# A minibinder against a Massilia 3'-5' exoribonuclease

The target is a 3'-5' exoribonuclease from Massilia, or possibly one domain of it.

Target sequence: MNLVFLDTEFTNFNNPELISIGLASSDSANFYAEVDYVASSCSEFVHKVVVPLLSCNSQISTEHLRDKILRWFDSIRGTSPIVICYDSDYDRILFLRLFDNNLPNFLILRSIGYRHINGVKRADFYLSNNLDEHHALNDAMALRYAFRGWTRTVR

Starting binder sequence: MRDDDDFEDDDYTPEQRESAREALVERIREKRAAGLTDEELYRSYISSFTGPGQKAFAESAFDEAMA

Folding the sequences together gives this model.
């Protein structure tokens, strides 16, 4: 089973545009990218909390991002489908938009709820690794670390 | 739903959980000293997360950090 934990950072809640994406596979492979975003569209919170954590070294177009992600998926999956695990509708919407709402048939989007995530473990991930919250890859890795599995906590 | 409903994870001993909580208090204090407002801190550590267990844990740390 190829699980990939998804997190995004985006400009604002009213008209969200992608800033960065993090993908963390259950086999410990990671993907991170920043895209060309419109800085003036960022909320004050995004300017103060999200932007300072960006690398700003290799921001790319969304078309190039889609190609890079597809190559990364091919590198981890073999012939198996990928289950994209997300905990926010913003992550789902922005990911779908990256593919023009037309996902390859090997991708399955599946929501994970609070019952599937160990909340203390998720919070502790940042502390024990000396990482900041609100970085797309850090957040994706925290989800991967704290995921309980669907069968353990689902009824 | 019962004990495993919104109950905090059993991967941590009570001592480990409290140690993590105290580290979070210090992290929030550091961010506050670096210039984040109370509202920005609340959003960063509480409002941005959907899980009641994580929220309860983080709110405990936040309340102490703001005291």
């Amino acid at each position: 089973m190829n699980l990939v934990f998804l997190d995004t950072e985006f400009t604002n809640f009213n008209n969200p545009e992608l800033i960065s994406i993090g993908l963390a596979s259950s086999d410990s492979a990671n993907f991170y990218a920043e895209v060309d975003y419109v800085a003036s569209s960022c909320s004050e919170f995004v300017h103060k909390v999200v932007v300072p954590l960006l690398s700003c070294n290799s921001q790319i177009s969304t078309e190039h991002l889609r190609d890079k992600i597809l190559r990364w998926f091919d590198s981890i999956r073999g012939t198996s489908p990928i289950v994209i695990c997300y905990d926010s509708d913003y992550d789902r919407i922005l990911f779908l938009r990256l593919f023009d709402n037309n996902l390859p048939n090997f991708l399955i989007l599946r929501s994970i709820g609070y019952r599937h995530i160990n909340g203390v473990k998720r919070a502790d991930f940042y502390l024990s690794n000396n990482l900041d919250e609100h970085h797309a890859l850090n957040d994706a890795m925290a989800l991967r670390y704290a995921f309980r599995g669907w069968t353990r906590t689902v009824r | 739903m019962r004990d495993d409903d919104d109950f905090e994870d059993d991967d941590y001993t009570p001592e480990q959980r409290e140690s993590a909580r105290e580290a979070l208090v210090e992290r929030i204090r550091e961010k506050r000293a670096a210039g984040l407002t109370d509202e920005e801190l609340y959003r960063s550590y509480i409002s941005s997360f959907t899980g009641p267990g994580q929220k309860a844990f983080a709110e405990s740390a936040f309340d102490e950090a703001m005291a």

All structures and binding effects here are computed estimates that only experiments could confirm.

## The binder's acidic N-terminal segment and the target's Lys48

The first trial changes the binder's Asp10 to Arg and Glu40 to Asp. Asp10, in a loop, has no lasting target contact. Glu40, in helix 3, rests against the target's Lys48 in a salt bridge, close to the like-charged target Glu44. Under these mutations, predicted binding is worse than for the parent, the best design so far. Asp40 keeps the bridge but not the packing, Arg10 finds no partner, and binder Gly35 loses its backbone hydrogen bond to Lys48. Neither mutation can be singled out.

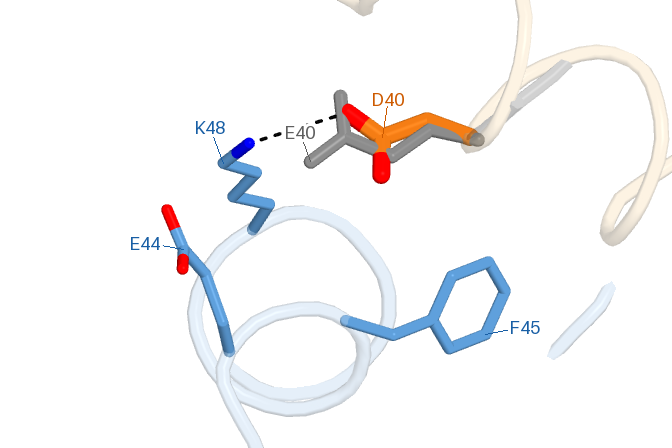
Binder Glu40 to Asp near target Glu44, Phe45 and Lys48, with the old side chain gray, the new one orange and target residues blue. Throughout, dashed lines are the polar contacts of just the one model drawn; the text goes by what most predictions agree on, which may be fewer bonds.

The next trial pairs Glu8 to Trp with the same Glu40 to Asp. Glu8, in helix 1, only grazes the target's Gly119 and Val120. With these on the binder, predicted binding goes down. Trp8 lies against target Asn118, while binder Asp9 loses its hydrogen bond to that residue. Contacts are both gained and lost elsewhere, so the ring may rearrange its surroundings more than it adds to them.

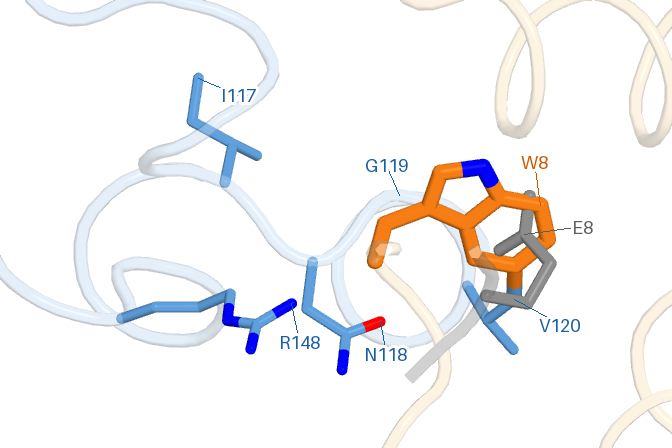
Binder Glu8 to Trp, with target Ile117 through Val120 and Arg148.

Ala23 to Ile, in helix 2, comes with Leu36 to Met, in the following loop. Ala23 brushes the target's Leu127, and Leu36 its Lys48 and Val49. Against the parent, the predicted advantage lies heavily with the parent. The variant has no reliable bound arrangement, and such faint original contacts do not explain why.

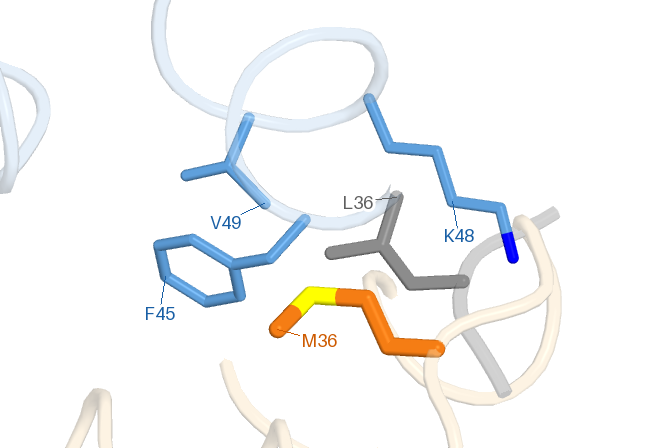
Binder Leu36 to Met beside target Phe45, Lys48 and Val49.

## Around the target's Phe45 and its helix from Gly119 to Ser128

Phe7 to Leu, in helix 1, is tried with Ser44 to Ala, in helix 3. Phe7 skims the target's Arg148, and the backbone of Ser44 hydrogen-bonds to target His134. Computationally, this binder compares favorably and becomes the parent. Ala44 keeps the backbone bond, which needs no hydroxyl, and packs against target Phe45. Leu7 only grazes target Val120, while binder Asp6 gains a backbone bond to Arg148 and some contacts lapse elsewhere. A methyl group plausibly suits the aromatic Phe45, though the mutations share the credit.

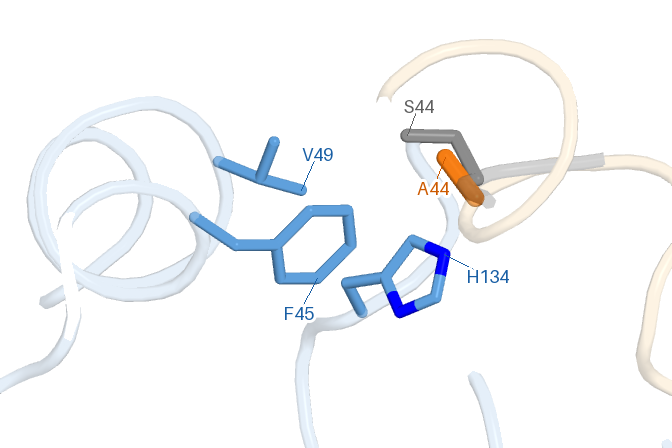
Binder Ser44 to Ala, with target Phe45, Val49 and His134.

Two loop mutations follow, Tyr12 to His and Phe49 to Val. Tyr12 lies across the target's Val120, Lys121 and Asp124, hydrogen-bonding to the last, and Phe49 covers target Gly119. Grafting these onto the parent greatly loosens its predicted grip. His12 still meets Val120 and Lys121 but loses Asp124, and Val49 makes no lasting contact. Both replacements probably lack the necessary reach.

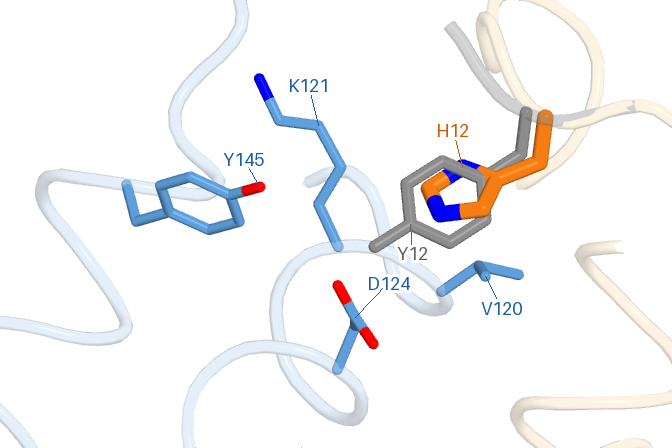
Binder Tyr12 to His, with target Val120, Lys121, Asp124 and Tyr145.

Arg27 to Tyr, in helix 2, accompanies Tyr45 to Asp, in helix 3. Arg27 leans on the target's Leu127 and hydrogen-bonds to its Leu131 backbone, while Tyr45 rests on target Glu133. The predicted outcome is a large loss of affinity. No dependable complex emerges. Asp45 would put a negative charge beside Glu133, and a rigid ring at 27 may be unable to follow arginine's path.

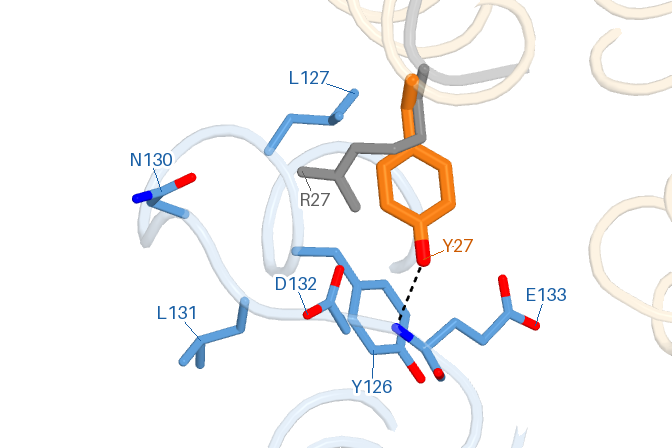
Binder Arg27 to Tyr, with target Tyr126, Leu127 and Asn130 through Glu133.

Another trial combines Leu24 to Ala, in helix 2, with Phe49 to Trp. Leu24 is at the margin of the target's Leu127, and Phe49 sits on target Gly119. Under this pair, predicted binding is far worse, and the binder's placement is uncertain. Both a smaller and a larger residue at 49 have now fared badly, suggesting a close fit for phenylalanine, although each came with a second mutation.

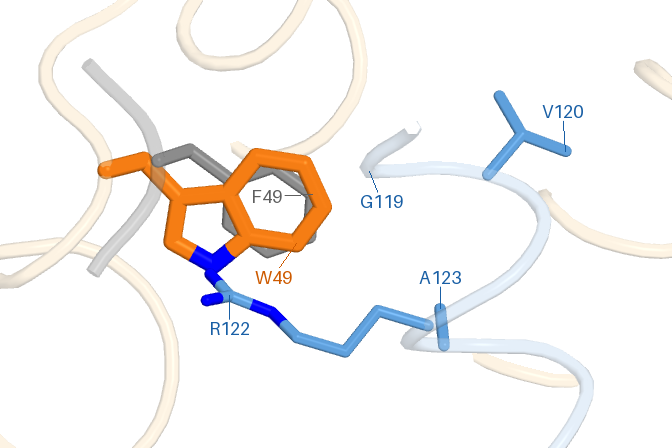
Binder Phe49 to Trp beside target Gly119, Val120, Arg122 and Ala123.

## Along the binder's helices 2 and 4

Asp5 to Asn, in helix 1, and Arg17 to Gln, in helix 2, each remove a charge. Asp5 has only a glancing contact with the target's Arg152, and Arg17 packs against target Val120. With these on the binder, predicted binding stays flat, and the parent is kept. Asn5 has no lasting partner, and Gln17 still rests on Val120. That contact probably uses the side chain's hydrocarbon stem, which glutamine also supplies.

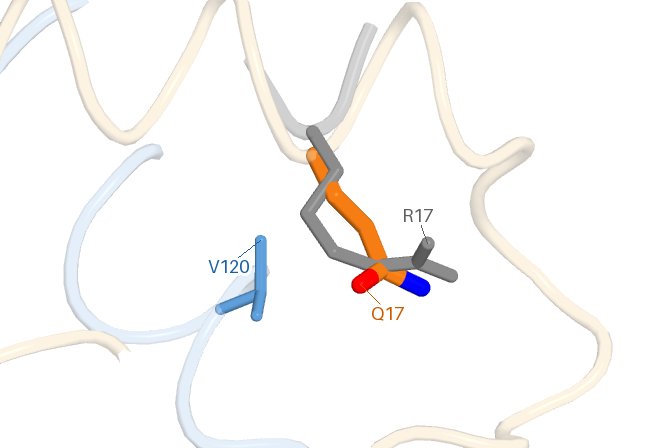
Binder Arg17 to Gln beside target Val120.

Lys31 to Ile, in helix 2, is paired with Pro52 to Leu, in helix 4. Lys31 forms a salt bridge with the target's Asp132, and Pro52 sits against target Tyr114. The predicted comparison goes to the parent by a wide margin. The variant finds no convincing binding position. Isoleucine cannot pair with a carboxylate, and leucine lacks the compact ring that fits proline against an aromatic side chain, so either loss could matter.

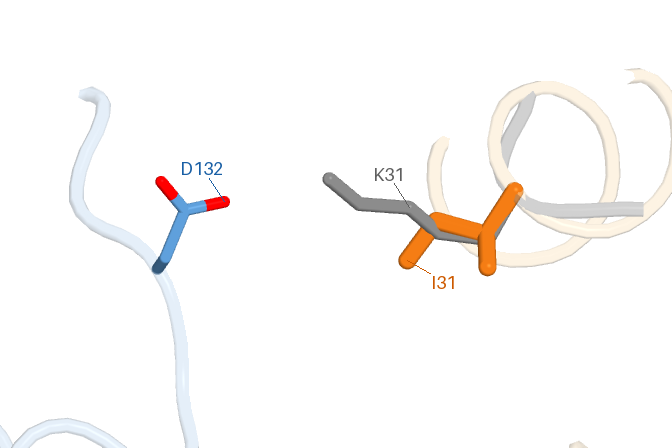
Binder Lys31 to Ile near target Asp132, with the variant overlaid on the parent's pose.

Ala23 to Arg is tried with Phe57 to Trp, in helix 4. In this parent Ala23 packs on the target's Leu127, and Phe57 on its Val120. Computationally, the variant binds favorably relative to the parent and replaces it. Arg23 keeps the Leu127 contact and adds a salt bridge to target Asp124, while Trp57 spans target Val120 and Ala123. Both look useful: arginine offers a nonpolar stem with a charged tip, and the broader ring covers more hydrophobic surface.

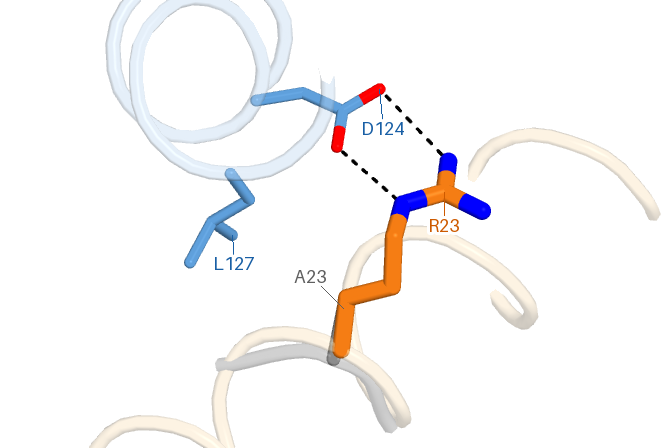
Binder Ala23 to Arg, with target Asp124 and Leu127.

Lys31 to Arg comes next, with Gly35 to Ala in the adjoining loop. Lys31 pairs with the target's Asp132, and Gly35 lightly touches target Lys48. Grafting these mutations onto the parent loosens its modelled grip. Arg31 preserves the salt bridge, Ala35 remains peripheral, and binder Leu36 gains packing on Lys48, so the contacts do not explain the decline. The loop may need glycine's backbone freedom.

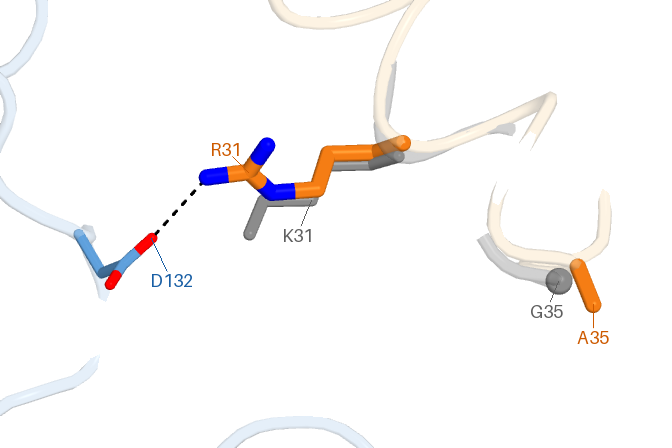
Binder Lys31 to Arg and Gly35 to Ala, with target Asp132.

Asp6 to His, in helix 1, is combined with Arg27 to Ser. Asp6 rests on the target's Tyr114 and makes a backbone hydrogen bond to its Arg148, while Arg27 engages target Leu127 and Leu131. The predicted result is a loss of affinity. His6 merely brushes target Arg148 and Arg152, Ser27 hardly reaches Leu127, and binder Tyr45 leaves target Glu133. Serine is probably too short, and losing an acid near two arginines may also cost something.

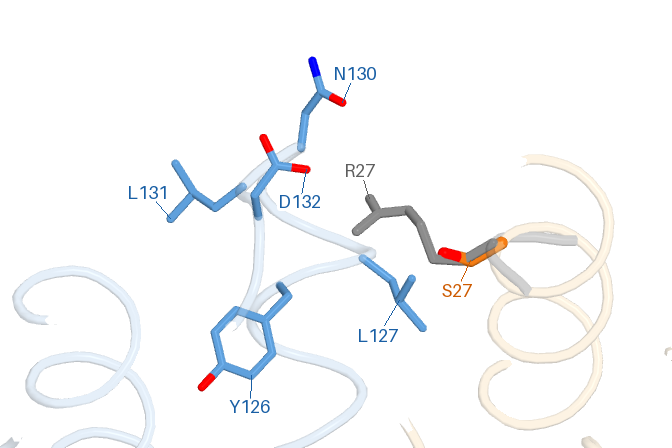
Binder Arg27 to Ser, with target Tyr126, Leu127 and Asn130 through Asp132.

## The target's Tyr114, Val120 and Phe45 surfaces

Thr50 to Glu, in a loop, goes with Gly53 to Ser, in helix 4. Thr50 grazes the target's Tyr114, and Gly53 has no regular partner. Under these mutations, predicted binding is essentially unaffected, and the parent stays. Glu50 packs on Tyr114, but binder Asp6 and Pro52 lose their contacts with it, and Ser53 adds none. One contact seems to be traded for others.

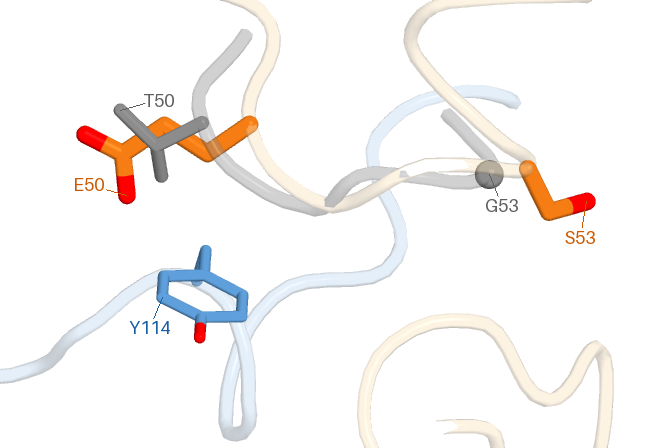
Binder Thr50 to Glu and Gly53 to Ser beside target Tyr114.

Met1 to Trp, at the N-terminus, is tested with Trp57 to Val. Met1 skims the target's Arg115, whereas Trp57 covers its Val120 and Ala123. With this pair on the binder, predicted binding falls steeply. Trp1 holds no target contact, and Val57 only brushes Val120, although binder Phe49 now meets Ala123. The lost aromatic cover is the likelier cause, consistent with the earlier gain that included Trp57.

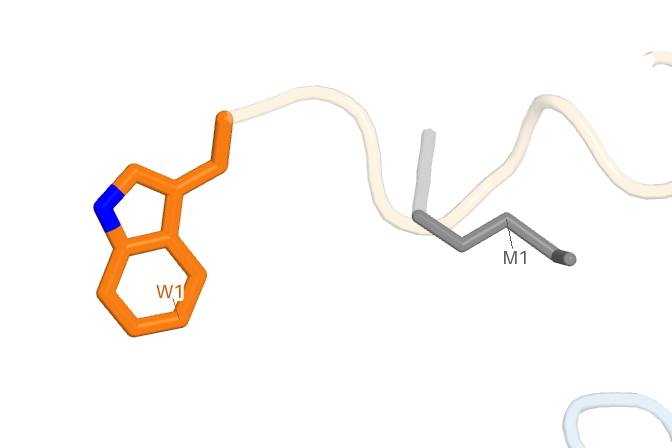
Binder Met1 to Trp, with the parent overlaid on the variant's pose and no target residue near enough to draw.

Helix 3 receives Glu40 to Ile and Arg43 to Glu. Glu40 packs against the target's Phe45 and Lys48, bridging to the latter near target Glu44, and Arg43 lies on target Phe13 and Phe45. The predicted comparison is a tie, leaving the parent in place. Ile40 packs on Glu44, Phe45 and Lys48, and Glu43 retains only Phe45. Nonpolar contact and relief of charge repulsion may offset the lost bridge.

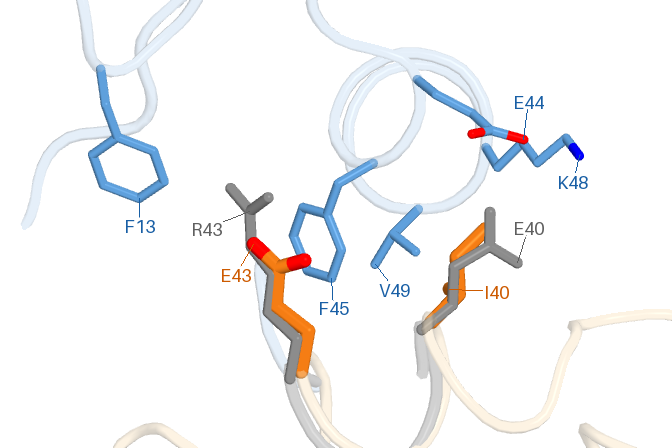
Binder Glu40 to Ile and Arg43 to Glu, with target Phe13, Glu44, Phe45, Lys48 and Val49.

## Polar contacts near the target's Asp124, Arg122 and Leu127

Ala20 to Val, in helix 2, is paired with Glu40 to Asp. Ala20 rests on the target's Asp124, and Glu40 retains its contacts around target Lys48. Computationally, this binder compares favorably with the parent, and both mutations are carried forward. Val20 reaches target Val120 as well as Asp124. Binder Arg23 and Arg27 gain hydrogen bonds to target Ser128 and Asn130, respectively, and Asp40 keeps its salt bridge. Since Asp40 also appeared in two poorer variants, fuller packing by Val20 is the more probable source of the gain.

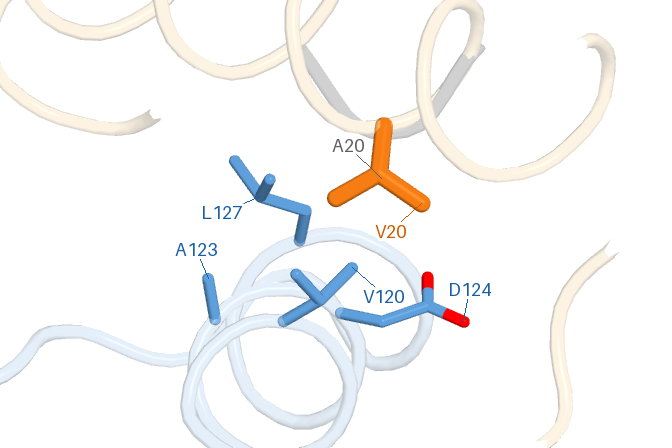
Binder Ala20 to Val, with target Val120, Ala123, Asp124 and Leu127.

Asp40 to Glu is tried alongside Ser48 to Glu, in the loop after helix 3. Asp40 pairs with the target's Lys48, and Ser48 hydrogen-bonds to target Arg122 through both backbone and side chain. Grafting these onto the parent leaves its predicted grip about unchanged, so neither is adopted. Glu40 regains its packing but again approaches target Glu44. Glu48 forms a salt bridge with Arg122 but sits near target Glu133. At both sites, attraction and repulsion may roughly cancel.

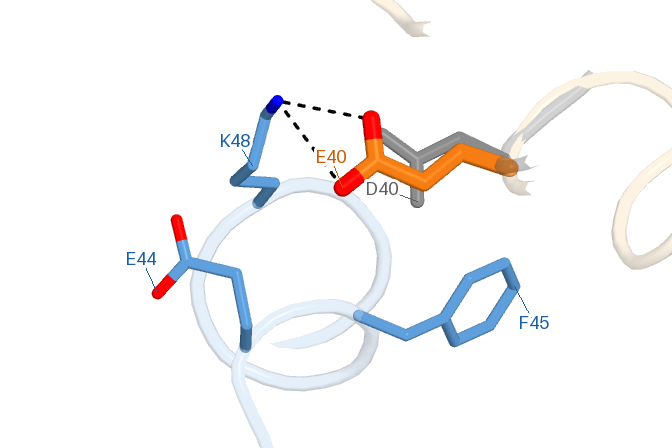
Binder Asp40 to Glu beside target Glu44, Phe45 and Lys48.

Leu7 to Ala is combined with Arg27 to Lys. Leu7 is at the edge of the target's Val120, while Arg27 lies on target Leu127 and hydrogen-bonds to Asn130 and the Leu131 backbone. The predicted outcome is no appreciable change in affinity, and the parent stands. Ala7 loses touch with the target, and Lys27 keeps the Leu127 packing without the hydrogen bonds. Set beside the tyrosine and serine variants, this suggests that a long, flexible, basic side chain matters more here than those particular bonds.

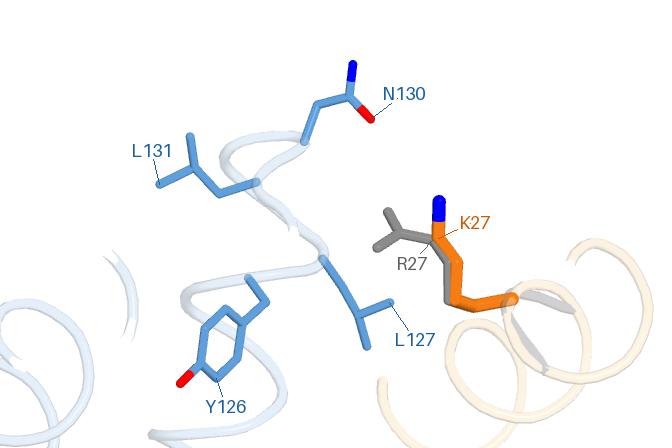
Binder Arg27 to Lys, with target Tyr126, Leu127, Asn130 and Leu131.

## The whole interface

The best design carries Phe7 to Leu, Ala20 to Val, Ala23 to Arg, Glu40 to Asp, Ser44 to Ala and Phe57 to Trp. It is predicted to bind far better than the starting design, with a confidently modelled interface.

Final binder sequence: MRDDDDLEDDDYTPEQRESVRERLVERIREKRAAGLTDEDLYRAYISSFTGPGQKAWAESAFDEAMA

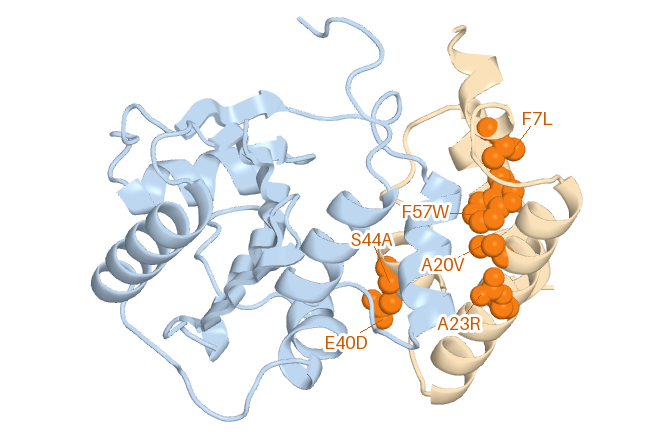
The final complex, with the target pale blue, the binder pale orange and side chains that differ from the start as orange spheres.

Because mutations came in pairs, preferences at single positions are inferences. The predictions favor close coverage of the target helix from Gly119 to Ser128. On the binder, that means Phe49 over target Gly119, a large aromatic at 57 over Val120 and Ala123, valine at 20 between Val120 and Asp124, and Tyr12 reaching Asp124. Long basic side chains suit binder positions 23 and 27, combining nonpolar contact with polar tips near the target's Asp124, Leu127 and following loop.

Around this center, the favored binder keeps Lys31 opposite target Asp132, Ala44 against Phe45, Tyr45 on Glu133, and Asp6 and Pro52 by Tyr114. Binder positions 17, 40, 43 and 48 appear more tolerant.

The predictions argue against shrinking the binder's aromatics at 12, 49 and 57, enlarging Phe49, placing a short or ring-shaped side chain at 27, removing the charge at 31, or putting an acid at 45. Extra bulk near the N-terminus brings no predicted benefit, and a new salt bridge may offer little when a like charge lies beside it.